# Exploring mutations in an antibody Fv against an ArsC family protein

The target is an ArsC family protein from Alphaproteobacteria: MSMAATMKNNLTIYALKTCDSSKKAISSLRVAGHEVLVVDVRADGVSDDLLASWLALHGADVMINRKSTTWRNFDEATKAESPLALLRAHPTLMKRPVIVDGDHVHVGWGKDVQTAFSI

The starting Fv, with heavy (H:) and light (L:) chains each numbered sequentially: VH: QVQLVQSGAEVKKPGASVKVSCKASGYTSTAFLVNWVRQAPGQGLEWMGWIIPVVGLTNYAQKVQGRVTMTADTSTSTAYMDLRSLRSDDTAVYYCARQDYWSWEYEELVWGQGTTVTVSS VL: DIVMTQTPLSLSVTPGQPASISCKSSQSVVYSNGKIYLYWYLQKPGQPPQLLIYKLSNRASGVPDRFSGSGSGTDFTLKISRVEAEDVGIYYCMQKRQPPYTFGQGTKVEIK

Predicted structure:
């Protein structure tokens, strides 16, 4: 994605407002000139259709943080539920941030995502 | 198990359009993506794009950008690929392949049987 | 775009002998979760492709253990420890790290 991707201007970032990596992503993208709309996944929620689409695109092993304390505290029956059901019930399981840039959905704030935005 | 059944073979003239259908059966899920892949006679596999039916999001390969439209009808579990302004080098077998993530470790692409499209004058 | 390059493009093998197919990606196919989004498919004559190996080294259901995938970084290998007549076809590597999803050129495996 070139710097011309800034011409799309409307990024939607799904995050938790208290998460430091999400705050860094939001700040960095705004400094780079993007118009950033932030959705707090706990307060505002994420529609089932969007969750399903992210799962279809990236898979559960990308979208669900199985290293989180939330995951570790689950019993085996809960861990066996479908990925969609888990994300619907437990927003804190979702890998953060999820950055929506038109047709492109980026997950996390790793180097490959930063490179996609020339940061 | 999901099965994908595609529409039948098509013979077209250059400049025409073709619309290939891909119907899924076996179970219902919204967490899936349908790829379209083609294979010209004696050639390798070429990815054309995908659609995520639940939201209608698409991504097209640059080579077919502007000539292809991928759609889906979730009520009939059918995906469609419409290729316009056909040329002789669009002659190929067109496959749909479904990627489904409703279960944890399921990574298998389930493939349709293929649809032969022949473009000749 | 991530370019996938296979070698050799054609391979003639005596039954019972090993075969090895190389696939090189133009950039990393490792995702931030540490998993390697490299796949191998076999297309038997007259059939659609079928999955052999997913995420580098995992055999798909029903795939014999004579097939194994390995590699790191950008260099990947499919090995067939003992080639059988049913293994004839064209083998493709594929990356699903990011769109556009891309295939190698294919390696035709024949019995000598």
């Amino acid at each position: 994605m070139s710097m011309a991707a800034t011409m799309k201007n409307n990024l939607t970032i799904y995050a938790l407002k208290t998460c430091d990596s999400s705050k860094k992503a939001i700040s960095s993208l705004r400094v780079a000139g993007h118009e950033v709309l932030v959705v707090d996944v706990r307060a505002d929620g994420v529609s089932d259709d969007l969750l399903a689409s992210w799962l279809a695109l990236h898979g559960a092993d990308v979208m669900i943080n199985r290293k989180s304390t939330t995951w570790r505290n689950f019993d085996e029956a809960t861990k066996a539920e479908s990925p969609l059901a888990l994300l619907r019930a437990h927003p804190t399981l979702m890998k953060r941030p999820v950055i929506v840039d038109g047709d492109h959905v980026h997950v996390g704030w790793g180097k490959d995502v930063q490179t996609a935005f020339s940061i | 198990q999901v099965q994908l059944v595609q529409s039948g073979a098509e013979v077209k003239k250059p400049g025409a359009s073709v619309k290939v259908s891909c119907k899924a059966s076996g179970y219902t899920s919204t967490a899936f993506l349908v790829n379209w892949v083609r294979q010209a006679p004696g050639q390798g596999l070429e990815w054309m794009g995908w659609i995520i039916p639940v939201v209608g999001l698409t991504n097209y390969a640059q080579k077919v950008q502007g000539r292809v439209t991928m759609t889906a009808d979730t009520s009939t579990s059918t995906a469609y690929m419409d290729l316009r302004s056909l040329r002789s080098d669009d002659t190929a077998v067109y496959y749909c392949a479904r990627q489904d993530y409703w279960s944890w470790e399921y990574e298998e692409l389930v493939w349709g049987q293929g649809t032969t499209v022949t473009v000749s004058s | 775009d991530i370019v996938m390059t296979q070698t050799p493009l054609s391979l003639s093998v005596t039954p019972g002998q090993p075969a090895s197919i190389s696939c090189k990606s133009s950039q990393s196919v490792v995702y931030s979760n540490g998993k390697i989004y490299l796949y191998w498919y076999l297309q038997k004559p007259g059939q659609p492709p079928q999955l052999l190996i997913y995420k580098l080294s995992n055999r798909a259901s029903g795939v014999p253990d004579r097939f194994s995938g390995s590699g790191s970084g950008t260099d990947f290998t499919l090995k067939i420890s003992r080639v059988e007549a049913e293994d004839v076809g064209i083998y493709y590597c594929m990356q699903k790290r990011q769109p556009p999803y891309t295939f190698g050129q294919g390696t035709k495996v024949e019995i000598k």

All structures and binding effects described here come from computed models of the complex, not from measurements.

## 1. L:N33D

In the starting design, our first reference, L:Asn33 of CDR-L1 grazes target Asp61 and Val62. The L:N33D change seems to hurt predicted binding badly.

The mutant has no reliable docking position, so it is set aside. Aspartate is about the size of asparagine but negatively charged, which makes repulsion from target Asp61 a likely cause.

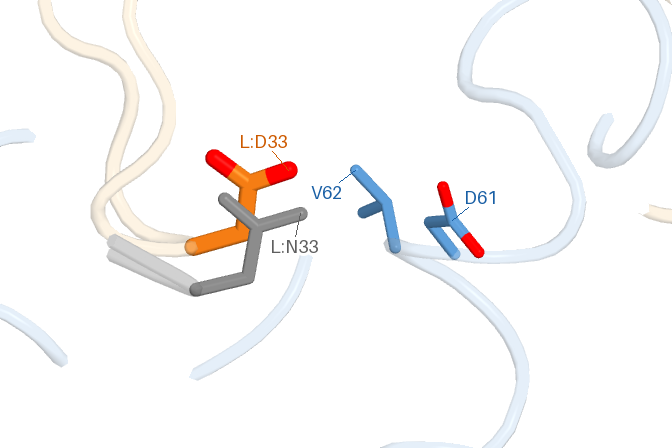
L:N33D beside target Asp61 and Val62, with the old side chain in gray, the new one in orange and target residues in blue. Here and below, any dashes link polar atoms that lie close in one sampled model; the discussion ignores those that don't recur across predictions.

## 2. H:T58I

The binder is changed by H:T58I, at a CDR-H2 threonine that just reaches target Asp103. What follows for predicted binding is severe impairment.

The complex cannot be modelled with confidence, and so faint an original contact does not explain why. The threonine hydroxyl may help support the loop. The reference stands.

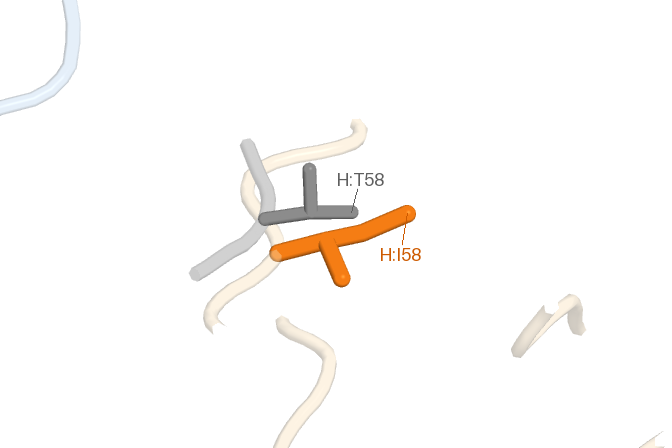
H:T58I, with no target residue near enough to be drawn.

## 3. H:I52L

H:Ile52 in CDR-H2 rests against Ser53 and Leu57 on a target helix. Introduced into the binder, H:I52L gives a predicted affinity that is heavily compromised.

No convincing bound arrangement emerges, and isoleucine stays. Leucine has the same atoms but branches one carbon farther from the backbone, so shape probably matters here beyond hydrophobicity alone.

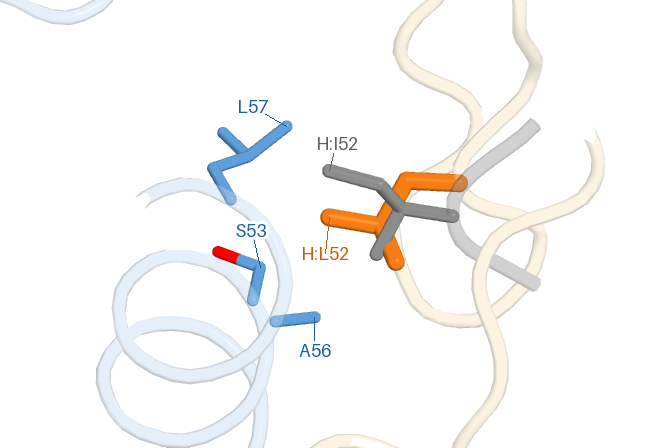
H:I52L with target Ser53, Ala56 and Leu57.

## 4. H:F32N

H:Phe32 makes only glancing contact with target Ala56. H:F32N within CDR-H1 is predicted to favor binding to the target.

Asparagine touches Ala56 just as lightly, so the contacts do not account for the gain. A smaller, polar residue may suit the loop better than a ring that the target hardly buries. This mutant becomes the reference.

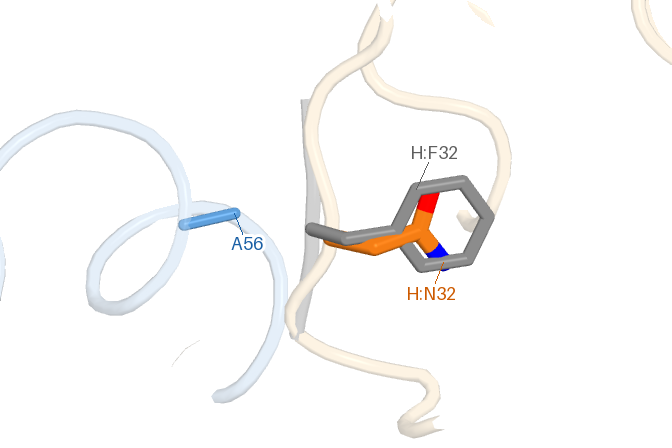
H:F32N next to target Ala56.

## 5. H:W104F

H:Trp104 in CDR-H3 nestles among target Ala60, Ile64, Arg66, Trp71, Pro83 and Leu86. In the models, the H:W104F change seems to help binding.

Phenylalanine keeps all of these neighbors, and elsewhere H:Ile52 now presses against target Ala56. The new ring cannot donate the hydrogen bond that tryptophan makes to the backbone of target Glu81 in the starting design, so that bond appears dispensable. A more compact aromatic group may fit this largely hydrophobic pocket more comfortably. H:W104F joins H:F32N in the reference.

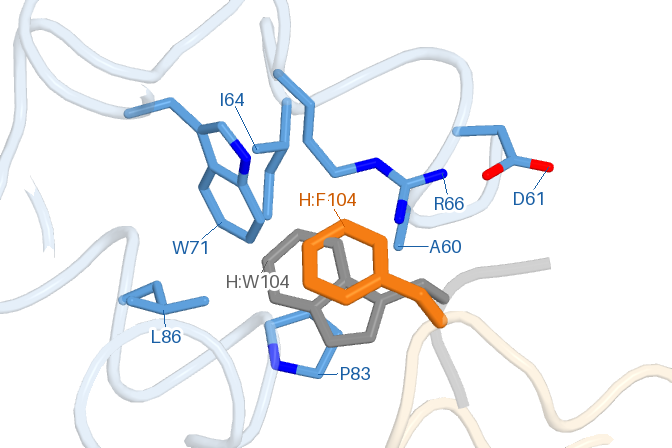
H:W104F among target Ala60, Ile64, Arg66, Trp71, Pro83 and Leu86.

## 6. H:I52M

The binder is changed by H:I52M, replacing the isoleucine that now lies against target Ser53, Ala56 and Leu57. What follows is a large loss in predicted binding.

The mutant cannot be placed reliably on the target and is dropped. Methionine is hydrophobic but long, flexible and unbranched. It probably cannot reproduce the compact surface that isoleucine, branched at its beta carbon, presents to the helix.

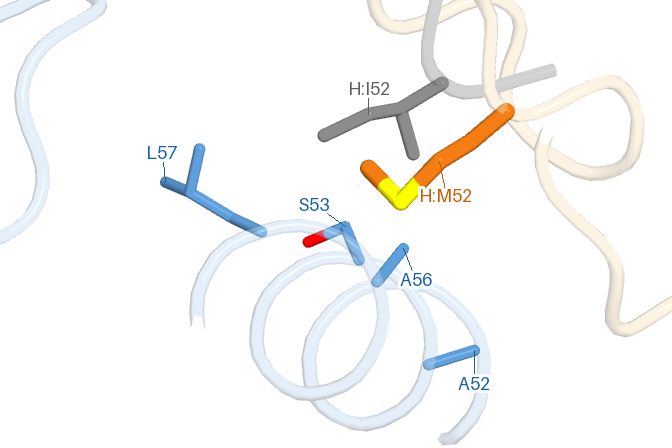
H:I52M overlaid on the reference pose, with target Ala52, Ser53, Ala56 and Leu57.

## 7. H:I52T

H:Ile52, in contact with target Ser53, Ala56 and Leu57, is next exchanged for threonine. Introduced into the binder, H:I52T gives a predicted affinity that is roughly conserved.

Threonine still meets target Ser53 and Leu57 and adds a hydrogen bond to Ser53, while giving up the packing against Ala56. Hydrogen bonds also appear from H:Thr58 to target Asp103 and from H:Tyr101 to the backbone of target Ala56.

Threonine shares isoleucine's beta branch, which likely explains why it is tolerated where leucine and methionine are not. The polar gains may simply offset the lost packing. The reference keeps isoleucine.

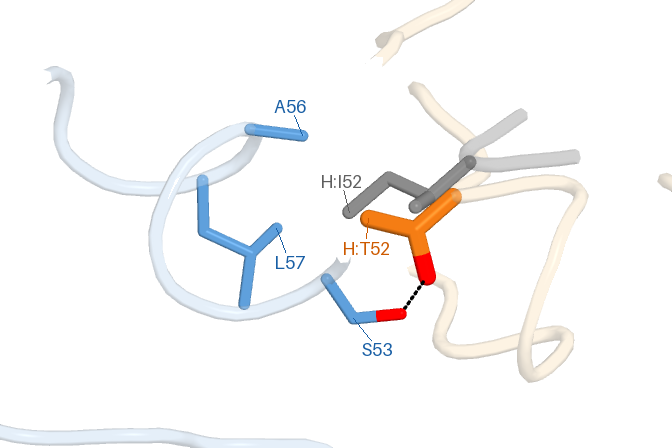
H:I52T with target Ser53, Ala56 and Leu57.

## 8. H:E107D

H:Glu107 sits near target Asp61, bringing negative charges together. H:E107D within CDR-H3 has an essentially neutral influence on modelled binding.

The shorter aspartate makes no consistent contact with the target. Drawing the charge back brings no clear benefit, which suggests that the repulsion is mild. The mutation is not carried forward.

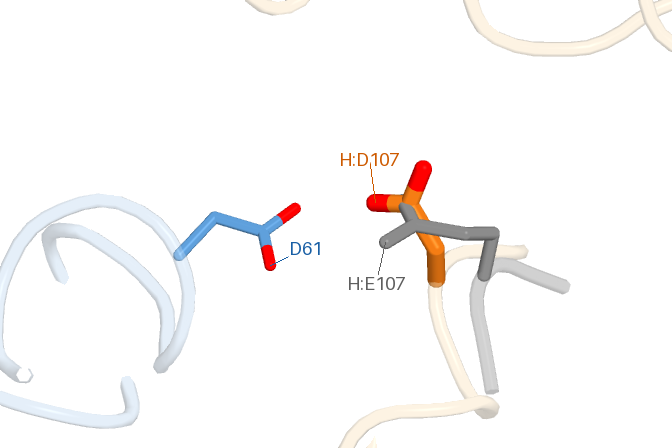
H:E107D and target Asp61.

## 9. H:W102A

H:Trp102 in CDR-H3 brushes target Ser82 and Pro83. The H:W102A change seems to hurt computed binding.

Alanine skims the same residues, so the contacts offer little explanation. Perhaps a lone methyl group gives up what the indole contributes to its surroundings and supplies no interaction in return. The reference is unchanged.

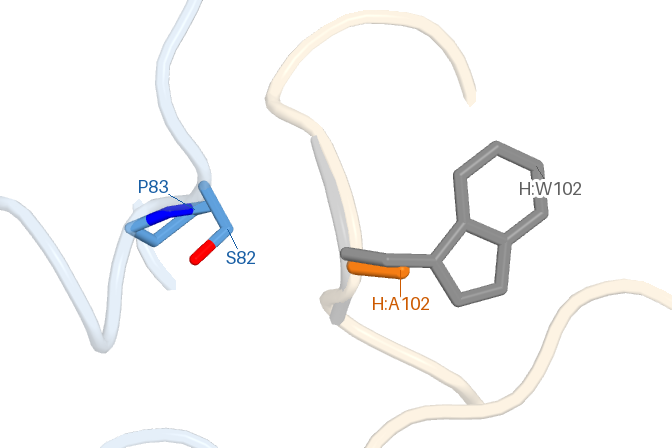
H:W102A beside target Ser82 and Pro83.

## 10. H:I52N

The binder is changed by H:I52N, putting an amide where isoleucine meets target Ser53, Ala56 and Leu57. The expected consequence for binding is a steep decline.

The models yield no trustworthy complex, and isoleucine remains. Asparagine is polar like threonine but branches at the gamma carbon like leucine. The simplest reading is that this position needs beta branching, and hydrogen-bonding ability is no substitute.

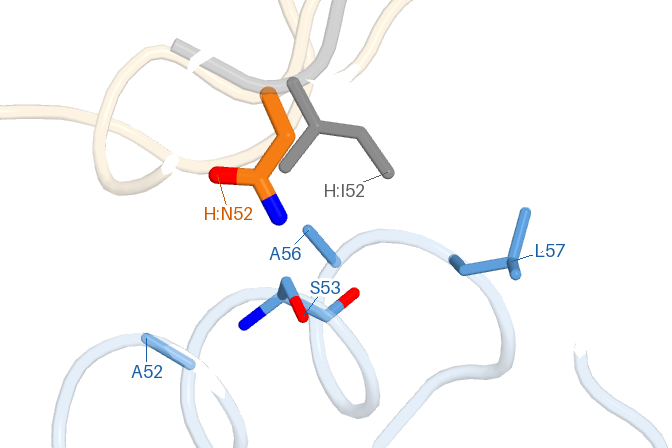
H:I52N overlaid on the reference pose, with target Ala52, Ser53, Ala56 and Leu57.

## 11. H:F104V

H:Phe104 occupies the pocket lined by target Ala60, Ile64, Arg66, Trp71, Pro83 and Leu86. Introduced into the binder, H:F104V gives a modelled affinity that is greatly reduced.

The binding mode becomes uncertain. Valine is hydrophobic, but it is probably too short to reach the pocket walls as a ring does. Phenylalanine is retained.

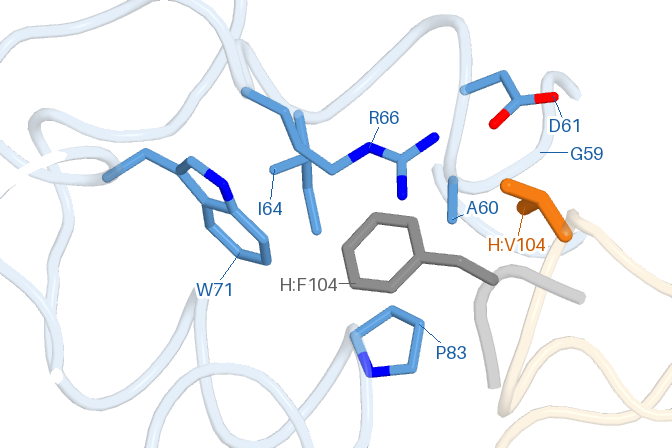
H:F104V overlaid on the reference pose, with target residues including Ala60, Ile64, Arg66, Trp71 and Pro83.

## 12. H:F104R

Arginine now replaces H:Phe104 in the same pocket, where the ring's neighbors include target Ile64, Arg66 and Trp71. H:F104R is predicted to strongly disfavor binding to the target.

Again there is no dependable complex to inspect. Arginine has the length that valine lacks, but it would likely bury a positive charge among nonpolar groups and close to target Arg66. The reference stays as it is.

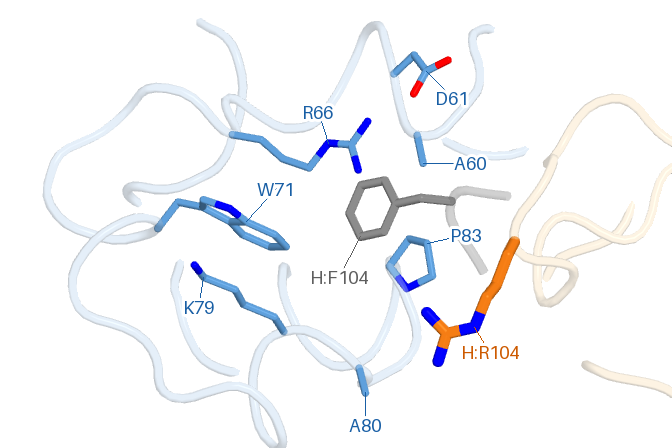
H:F104R overlaid on the reference pose, with target residues including Asp61, Arg66, Trp71, Lys79 and Pro83.

## 13. H:S103I

H:Ser103 in CDR-H3 lies in marginal contact with target Pro83. The H:S103I change seems to weaken predicted binding.

Isoleucine engages Pro83 no more closely. Nearby, H:Glu105 forms a salt bridge with target Arg66 but also approaches the like charge of target Asp61. The added bulk may shift the loop without providing useful packing, so even a gained salt bridge need not signal a better design. Serine is kept.

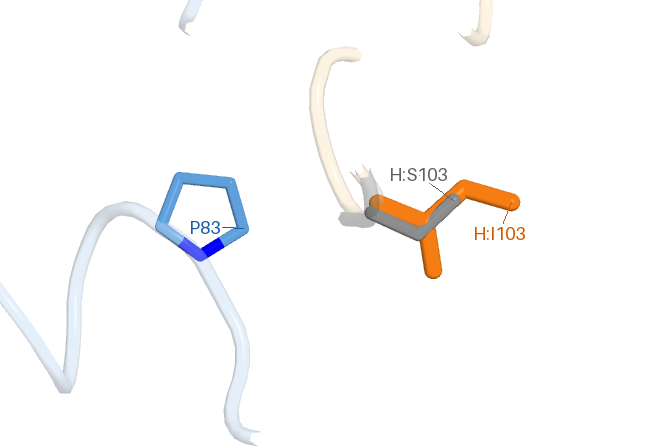
H:S103I next to target Pro83.

## 14. H:W102D

The binder is changed by H:W102D, at the tryptophan that lightly touches target Ser82 and Pro83. What follows for predicted binding is enhancement.

Aspartate forms hydrogen bonds to target Ser82 and the backbone of Leu84, and also rests against Leu84. Backbone NH groups near the start of a helix are good partners for a carboxylate, which may explain why aspartate helps where alanine does not.

Elsewhere, L:Tyr31 gains a hydrogen bond to target His58, L:Asn33 settles against target Val62, and H:Leu57 meets target Leu57. H:Val54 loses contact with target Ala52, while the like-charge pairings of H:Glu107 with target Asp61 and L:Lys35 with target Arg66 disappear. This mutant becomes the reference.

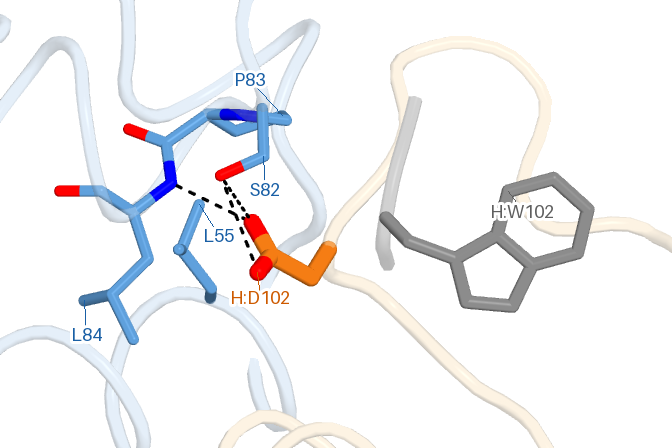
H:W102D with target Leu55, Ser82, Pro83 and Leu84.

## What the predictions favor

The best design of the series combines H:F32N, H:W102D and H:W104F. Its interface is confidently modelled, and its predicted binding is far better than that of the starting design.

Its sequence is: VH: QVQLVQSGAEVKKPGASVKVSCKASGYTSTANLVNWVRQAPGQGLEWMGWIIPVVGLTNYAQKVQGRVTMTADTSTSTAYMDLRSLRSDDTAVYYCARQDYDSFEYEELVWGQGTTVTVSS VL: DIVMTQTPLSLSVTPGQPASISCKSSQSVVYSNGKIYLYWYLQKPGQPPQLLIYKLSNRASGVPDRFSGSGSGTDFTLKISRVEAEDVGIYYCMQKRQPPYTFGQGTKVEIK

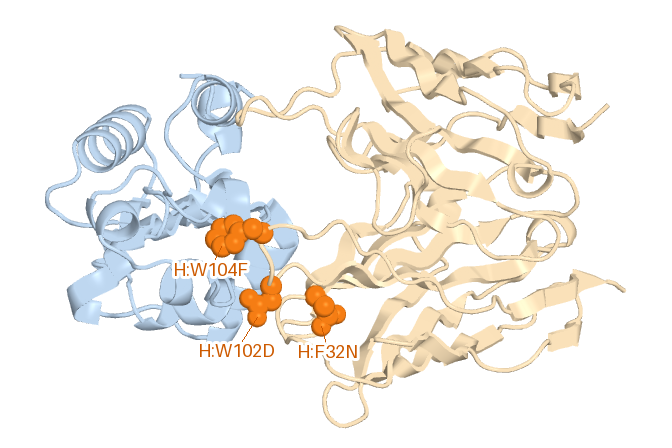
The whole final complex, with the target in pale blue, the binder in pale orange and the side chains from H:F32N, H:W102D and H:W104F as orange spheres.

In CDR-H3, the predictions favor an aromatic ring at H:104 for the pocket around target Ile64 and Trp71, with phenylalanine ahead of tryptophan. At H:102 they prefer aspartate, a short hydrogen-bond acceptor facing target Ser82 and Leu84.

Against the target helix bearing Ser53, Ala56 and Leu57, they favor a beta-branched residue at H:52, either isoleucine or threonine. H:Ala31, H:Leu33, H:Trp50, H:Val54, H:Val55, H:Leu57 and H:Tyr101 supply further packing, though no mutant tests them. At H:32, asparagine is preferred to phenylalanine.

The light chain complements the target's acidic residues: L:Lys35 and L:Lys55 pair with Asp61, and L:Arg97 with Asp112. L:Tyr31 and the neutral L:Asn33 cover target Val62.

The models argue against aspartate at L:33, isoleucine in place of the small hydroxyl residues at H:58 and H:103, alanine at H:102, side chains without a beta branch at H:52, and a short or charged replacement for the ring at H:104.